# Editing a nanobody against a DUF503 domain-containing protein

The target is a DUF503 domain-containing protein from Thermodesulfobacteriota.

Target sequence: MVVGIAKIEIFFPEPNSLKSKRKILKALIHKLESQFKKISLAEVDGHDLWQKTTLGISIVGKDQKFVDSKLTSILNFIKNDGNIEIIKAEIDFISY

Starting nanobody, numbered sequentially rather than by an antibody scheme: EVQLVESGGGLVQAGGFLRLSCELRGSTLDVNPMAWFRQAPGKEREFVAGMASTTRYAEFVKGRFTISRDNAKSTVYLQMSSLKPEDTAIYFCARVLEGSRGPGGFNALYWGRGTQVTVSS

Backbone model:
């Protein structure tokens, strides 16, 4: 059993209010939860920043190949959103 | 846990050659972007070469290094020639995301442990 963890720092390039950032972020989260089943997803930092946030994602899978592939698909989905830009992303794997 | 294992480093004289290897264990490379970085003592880790939709090299490489991959072996290579003392560093392989703000246009998702390259004068 493998747990995959991704920490993703996101930039919102348009000049936005905090309300506008949260609308874009909420839409992104909704798309992620619709497209990818059985993921744990949370905003883990940057709640008060109008152009930046940090998302945490975790998934469980049978092996590293499955988990790596799914996290890669999630990261590519976020990268291709069009309303945001990834500043930094990191992945880790925990075997249990 | 470390999933990328670099090898092929060592001591070489200036003007010499080395071929670094980076094996992805427990997964497959597929078409996923990969890159090489290096870190000299007291310096920040810097981009060397990356292979994604296109192949890119840091300016200091100047045609001396070639990145390649063998997906059947889940392995990425860095062929290094015309080595100079300033190339002395720990060389790290990374699985990367293309099109981010990272060095060379790559964001390192996870790293290998690195392999030491030492170029003597």
């Amino acid at each position: 059993m493998v747990v995959g963890i991704a920490k993703i720092e996101i930039f919102f390039p348009e000049p936005n209010s905090l309300k506008s950032k949260r609308k874009i972020l909420k839409a992104l989260i909704h798309k992620l939860e619709s497209q990818f089943k059985k993921i744990s997803l949370a905003e883990v930092d940057g709640h008060d920043l109008w152009q930046k946030t940090t998302l945490g994602i975790s998934i469980v899978g049978k092996d590293q190949k499955f988990v790596d592939s799914k996290l890669t698909s999630i990261l590519n989905f976020i990268k291709n959103d069009g309303n945001i830009e990834i500043i930094k992303a990191e992945i880790d794997f925990i075997s249990y | 846990e470390v999933q990328l294992v670099e090898s092929g480093g060592g001591l070489v004289q200036a003007g010499g050659f080395l071929r670094l290897s980076c094996e992805l264990r427990g997964s497959t490379l597929d078409v996923n972007p990969m890159a090489w970085f290096r870190q000299a003592p007291g310096k920040e880790r810097e981009f060397v070469a990356g292979m994604a939709s296109t192949t890119r090299y840091a300016e200091f490489v100047k045609g001396r290094f070639t990145i390649s991959r063998d997906n059947a072996k889940s392995t990425v290579y860095l062929q290094m020639s015309s080595l100079k003392p300033e190339d002395t560093a720990i060389y790290f392989c990374a699985r990367v995301l293309e099109g981010s703000r990272g060095p060379g246009g790559f964001n390192a998702l996870y790293w290998g442990r690195g392999t030491q390259v030492t170029v003597s004068s």

All structures here are computer models, and every effect on binding is predicted from them rather than measured.

## Trial 1: E98D, S100T and R101S

Versus the starting nanobody, the E98D, S100T and R101S variant is predicted to bind better. All three edits sit in CDR3. D98 keeps a backbone hydrogen bond to target K79, and T100 still grazes target I86. S101 gives up arginine's salt bridge to target E85 and its packing against target F11, so the contacts do not explain the gain. This variant becomes the template, the best design so far, on which new edits are made.

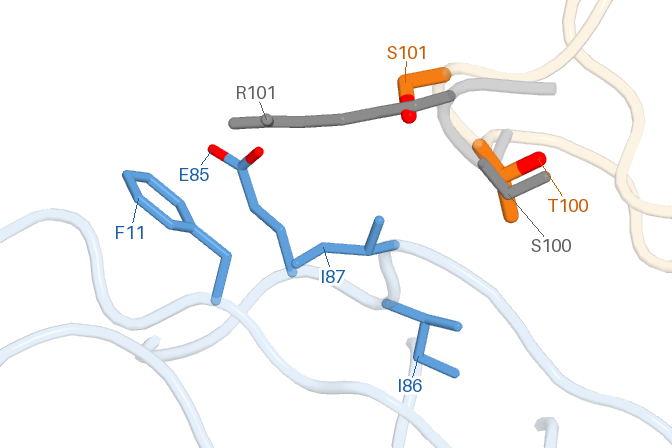
R101S and S100T beside target F11, E85, I86 and I87, with old side chains gray, new ones orange and target residues blue. Only one of the repeated predictions is pictured each time, with dashes for its possible hydrogen bonds; the discussion ignores those that don't recur across predictions.

## Trial 2: G26I and L109Y

Our model suggests that G26I with L109Y greatly hinders recognition of the target. In CDR1, I26 rests against target Q64 and K65 but loses glycine's backbone hydrogen bond with K65, and neighboring binder residues R25 and T28 lose contacts too. In CDR3, Y109 keeps leucine's contacts with target L75, A89 and I91. A disturbed CDR1 may be the cost, though neither edit is tested alone. The template stays.

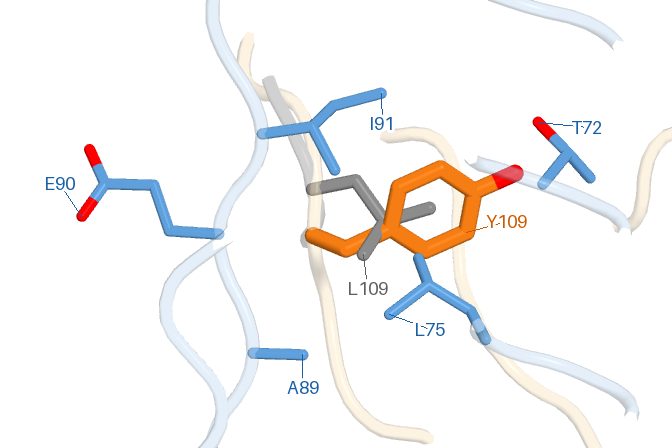
L109Y beside target L75, A89 and I91.

## Trial 3: R56K, D98E and T100S

In the R56K, D98E and T100S variant, predicted recognition is far poorer than in the template. Position 56, in CDR2, has no stable contact before or after. E98 retains the backbone bond to target K79, and S100 still brushes target I86. Binder R25 loses its bond to target Q64, but that hardly explains so large a drop from conservative edits. None is kept.

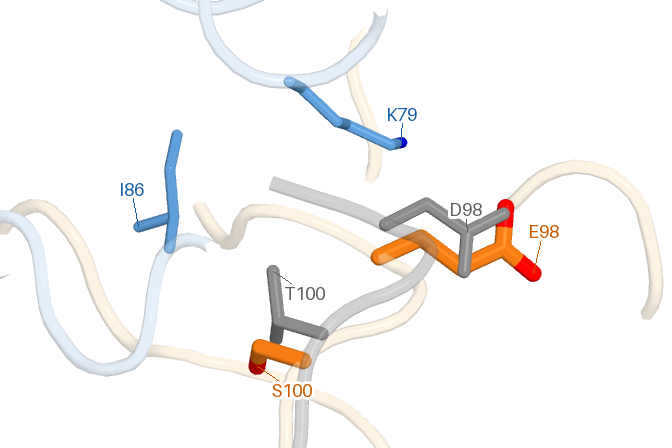
D98E and T100S with target K79 and I86.

## Trial 4: D98E, T100S and N107W

With D98E, T100S and N107W, computed binding comes out much weaker than for the template. In the template's CDR3, N107 lies against target K88 and A89 and hydrogen bonds to the A89 backbone. Tryptophan may be too bulky beside that strand, but the variant has no reliable pose to inspect, and the other two edits also appear in the previous loss. All are dropped.

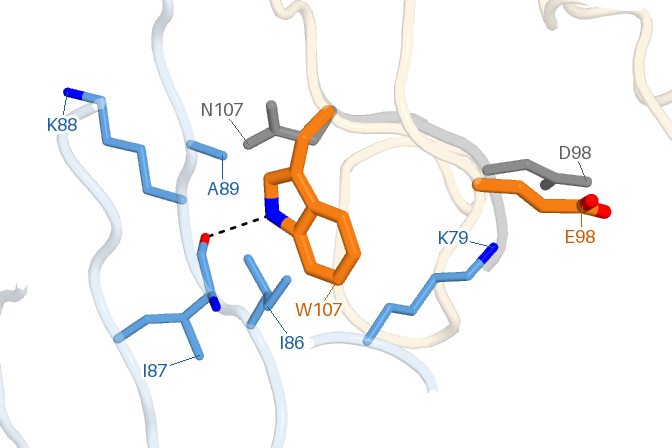
N107W and D98E with target K79, K88 and A89.

## Trial 5: T54V, T100S and N107Y

For the T54V, T100S and N107Y variant, modelled binding is far weaker than the template's. T54, in CDR2, has no lasting contact to lose, and T100 only skims the target. Again a large aromatic replaces N107, and again the model cannot place the nanobody with confidence. Crowding at the target strand is plausible but unproven. The template is unchanged.

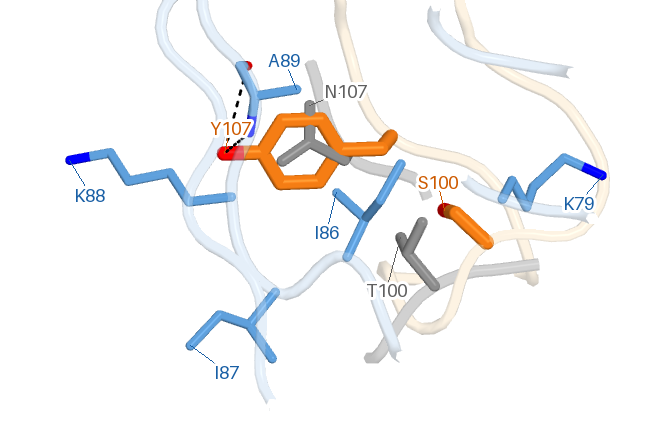
N107Y and T100S near target I86, K88 and A89.

## Trial 6: N107V and L109Y

Versus the template, N107V with L109Y is predicted to bind better. V107 gives up asparagine's hydrogen bond and settles against target I87 and K88, where a compact nonpolar side chain may suit the isoleucine and the lysine's carbon chain. Y109 covers target L75, A89 and I91, as leucine does, and keeps the backbone pairing with I91.

The framework contacts also rearrange: binder E1 and V2 bond to target Q64 and V2 meets target F93, while binder Q3, R25 and G26 lose interactions. Since L109Y also features in the loss in trial 2, its value may depend on its company. Both edits enter the template.

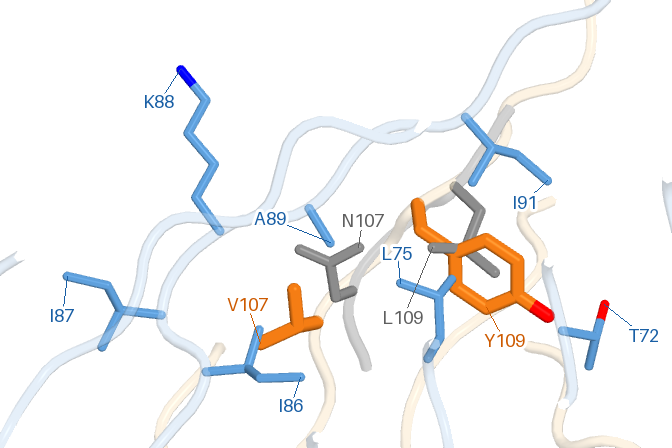
L109Y and N107V with target L75, I87, K88, A89 and I91.

## Trial 7: S27L, T28R and A108L

Our model suggests that S27L, T28R and A108L together strongly hinder recognition. In CDR1, S27 hydrogen bonds to target D68; leucine still touches that aspartate but has no hydroxyl to offer it. R28 loses threonine's light contact with target K65, possibly through charge repulsion. L108, in CDR3, only grazes target A89, as alanine does. The edits are discarded.

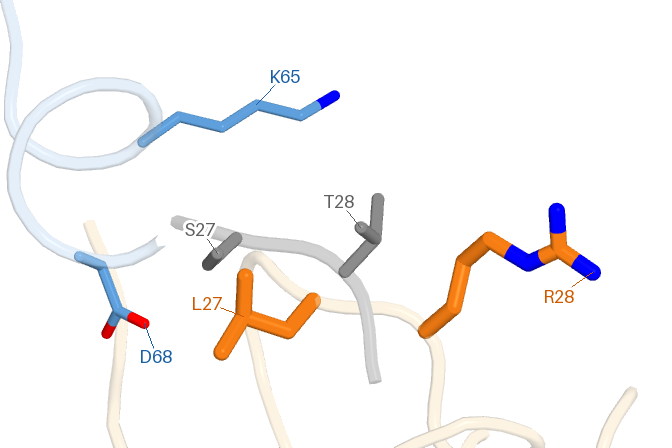
S27L and T28R beside target K65 and D68.

## Trial 8: R56K, D98E and Y109L

In the R56K, D98E and Y109L variant, recognition is expected to be much poorer than in the template. K56 makes no stable contact, E98 holds the bond to target K79, and L109 reaches the same partners as tyrosine. Binder S27 loses its packing against target D68 while other contacts form. Leucine may fill the hydrophobic patch less fully, but the contacts give no clear cause. The template stands.

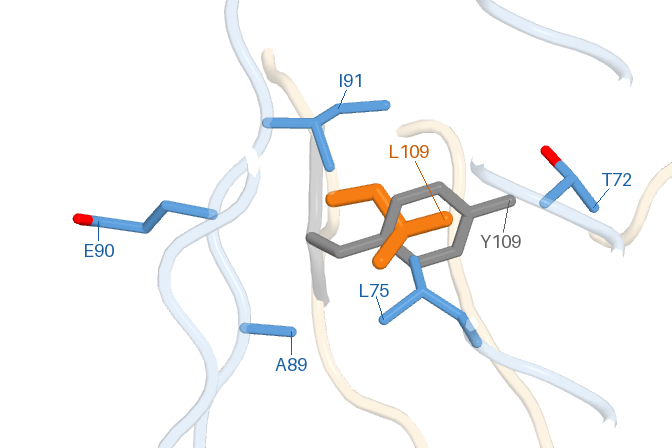
Y109L with target L75, A89 and I91.

## Trial 9: R95W, Y109R and Y110K

With R95W, Y109R and Y110K, predicted binding comes out far weaker than for the template. No dependable pose emerges, so only the old CDR3 contacts can guide us. R95 forms a salt bridge with target D68 and a hydrogen bond to target T72, while the tyrosines cover target L75, A89, I91 and F93. Removing a paired charge and putting new charges over a nonpolar surface probably both hurt. Nothing carries forward.

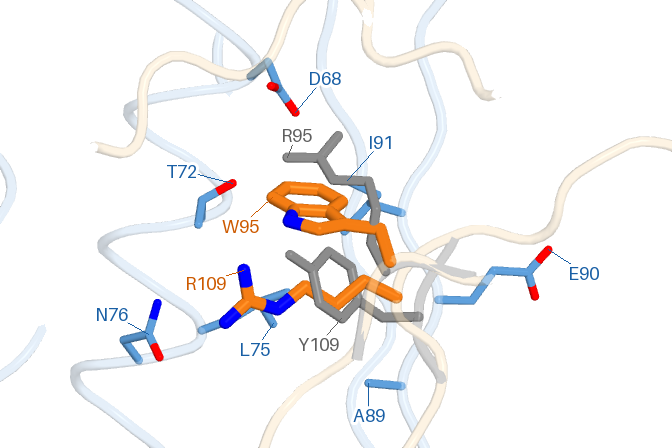
Y109R and R95W, with the variant laid onto the earlier design's pose, near target D68, T72, L75 and I91.

## Trial 10: L29F and Y109L

For the L29F and Y109L variant, computed binding is much weaker than the template's. Position 29, in CDR1, has no regular target partner with either side chain, and L109 retains tyrosine's partners. Elsewhere, amid some gains, binder S27 and V107 lose packing against target D68 and I87, respectively. This second loss with Y109L suggests that tyrosine matters in this template, although F29 could also reshape its loop. Neither edit is kept.

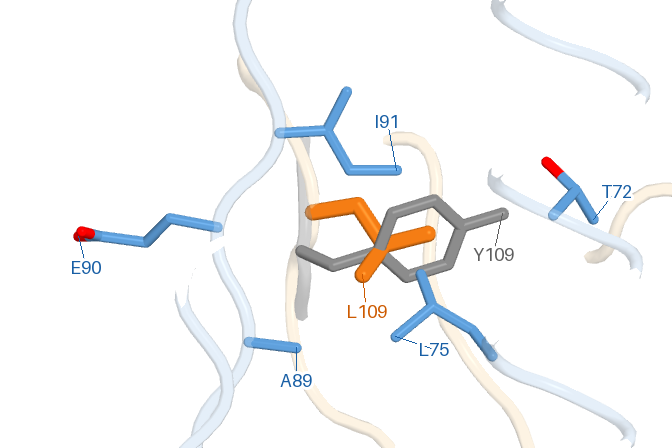
Y109L among target T72, L75, A89 and I91.

## Trial 11: L97I, D98F and S101T

Versus the template, the L97I, D98F and S101T variant is predicted to bind far worse. In CDR3, I97 keeps leucine's contacts with target L75 and I86 and adds K79. F98 preserves the backbone bond to target K79 but removes a negative charge near that lysine. T101 loses the hydrogen bond that S101 now makes to target E85. These polar losses may outweigh the added packing, and the template remains.

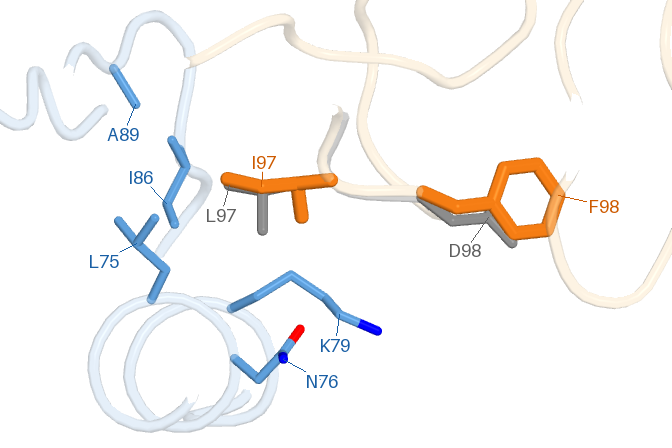
L97I and D98F beside target L75, K79 and I86.

## Trial 12: S27D, T28S and L97W

Our model suggests that S27D, T28S and L97W sharply hinder recognition. D27 leaves target D68 for K65, as like charges might be expected to separate, and S28 loses touch with the target. W97 spreads over target L75, I86, A89 and I91 and hydrogen bonds to N76. However, the whole pose shifts, and binder E1 and V2 lose their hold on target Q64 and F93. A larger local footprint seems to come at the expense of the fit elsewhere. The edits are dropped.

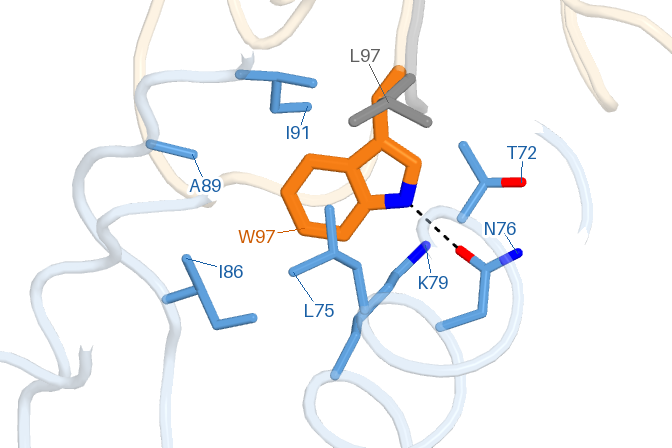
L97W, with the old binder laid onto the new pose, near target L75, N76, I86, A89 and I91.

## Trial 13: G26I and S101R

In the G26I and S101R variant, predicted recognition is about equal to the template's. I26 makes fuller contact with target Q64 and K65, and R101 regains the salt bridge to target E85 and the contact with F11. Meanwhile, binder V2 loses interactions with target Q64 and F93, and binder Q3 replaces S27 in bonding to target D68. Gains and losses may cancel. The template stays as it is.

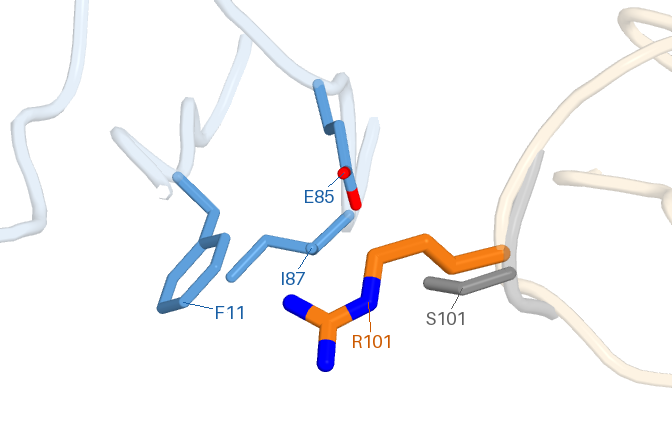
S101R with target F11, E85 and I87.

## Trial 14: R95N, D98E and Y110K

With R95N, D98E and Y110K, modelled binding comes out much weaker than for the template. The short, neutral N95 loses arginine's links to target D68 and T72, and E98 only brushes target K79. K110 forms its own salt bridge with target D68 but abandons tyrosine's packing against I91 and F93. A replacement salt bridge apparently cannot cover these losses. No edit is retained.

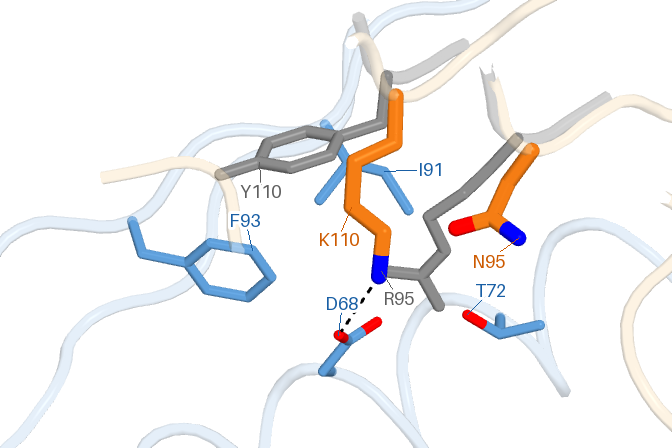
Y110K and R95N beside target D68, T72, I91 and F93.

## Trial 15: G26Y, V107F and Y109M

For the G26Y, V107F and Y109M variant, expected binding is far weaker than the template's. Y26 leans on target Q64, while binder E1 and V2 lose their bonds to it. F107 stretches along target I86 to A89. M109 still touches target L75 and I91 but loses the backbone pairing with I91. The added bulk may keep CDR3 from lining up with the target strand. The template is unchanged.

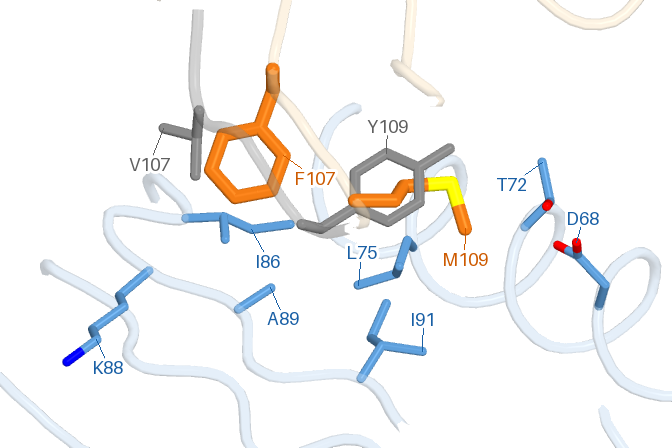
Y109M and V107F with target L75, I86, K88, A89 and I91.

## Trial 16: A52G, T100L and S101R

Versus the template, the A52G, T100L and S101R variant is predicted to bind better. Where T100 only skims target I86, L100 lies against target K79, plausibly along its nonpolar stem. R101 replaces serine's hydrogen bond to target E85 with a salt bridge, a backbone hydrogen bond and close packing. Position 52, in CDR2, has no stable contact either way. The CDR3 edits look the likelier cause, though none is isolated. All three join the template.

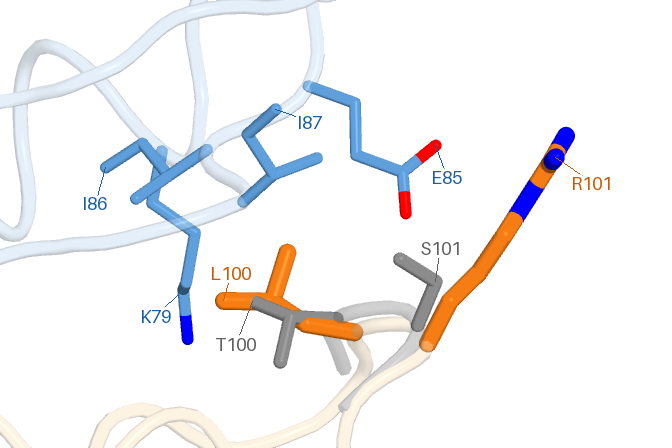
S101R and T100L near target K79, E85 and I86.

## Trial 17: S27L, L100G and Y110W

Our model suggests that S27L, L100G and Y110W hinder recognition. L27 trades the hydrogen bond to target D68 for contact with K65, and G100 has no side chain to lay against target K79. W110 keeps tyrosine's partners, target I91 and F93, though binder V2 loses its contact with F93. Binder R101 gains contacts, but apparently too little to compensate. The edits are set aside.

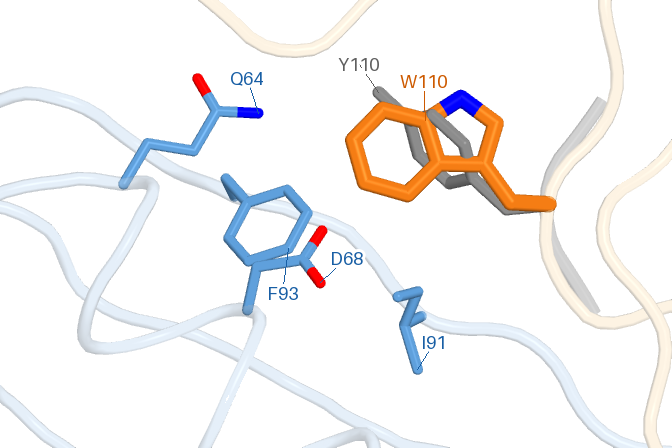
Y110W beside target Q64, D68, I91 and F93.

## Trial 18: L97M, V107M and Y110M

In the L97M, V107M and Y110M variant, computed recognition is poorer than in the template. M97 maintains contact with target L75 and I86, and M107 adds target I86 to valine's partners. M110 reaches target I91 but no longer F93. The lost aromatic contact and the cost of ordering flexible methionines could both contribute. The template holds.

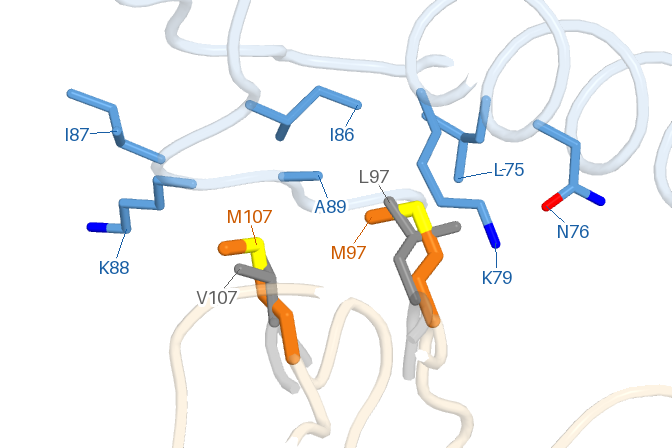
V107M and L97M with target L75, I86, I87 and K88.

## Trial 19: S27I, L97V and V107T

With S27I, L97V and V107T, predicted binding comes out far weaker than for the template. The model finds no trustworthy pose, so the new contacts are unknown. Isoleucine lacks the hydroxyl that bonds to target D68, valine shortens the reach toward target L75 and I86, and threonine would bring a polar group near target I87. Any of these might matter, and none is kept.

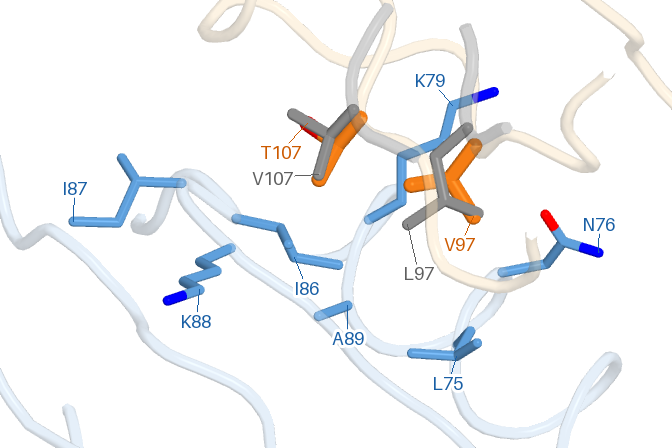
V107T and L97V near target L75, I86, I87 and K88.

## The final design

The best design comes from trial 16. It is predicted to bind far better than the start, with a confidently modelled interface. Its net edits are A52G, E98D, S100L, N107V and L109Y, with position 101 back at its original arginine.

Final sequence: EVQLVESGGGLVQAGGFLRLSCELRGSTLDVNPMAWFRQAPGKEREFVAGMGSTTRYAEFVKGRFTISRDNAKSTVYLQMSSLKPEDTAIYFCARVLDGLRGPGGFVAYYWGRGTQVTVSS

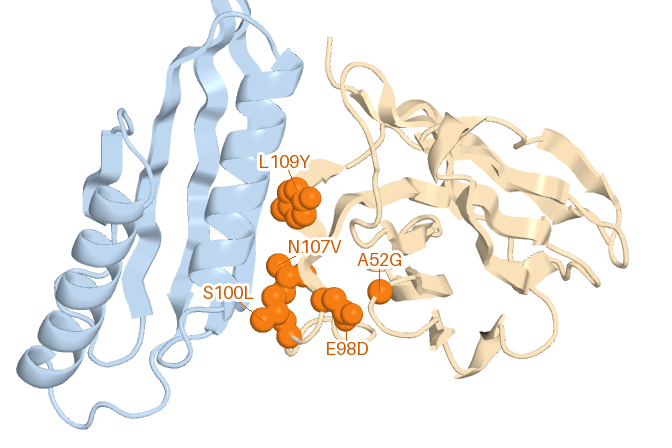
The final complex, with the target pale blue, the binder pale orange and side chains that differ from the start as orange spheres.

## What this target wants from a binder

The predictions favor a CDR3 that covers the nonpolar surface of the target's helix and strand. That means leucine at binder position 97 against target L75 and I86, a compact valine at 107 against target I87 and K88, and tyrosines at 109 and 110 over target L75, A89, I91 and F93. Binder Y109 also pairs its backbone with target I91, and framework V2 adds contact with target Q64 and F93.

Around this patch, the favored design supplies polar partners. Binder R95 and the small hydroxyl side chain of S27 engage target D68, while binder D98 and L100 meet target K79. Binder R101 pairs with target E85, although serine also serves there in earlier templates.

The predictions disfavor variants with aromatics at binder position 107, positive charges at 109 or 110, or replacements for S27, R95, L97 or D98. Extra bulk that adds local contacts while loosening the binder's N-terminus or strand pairing is also best avoided. Because every trial combines edits, these preferences are inferred from patterns across variants.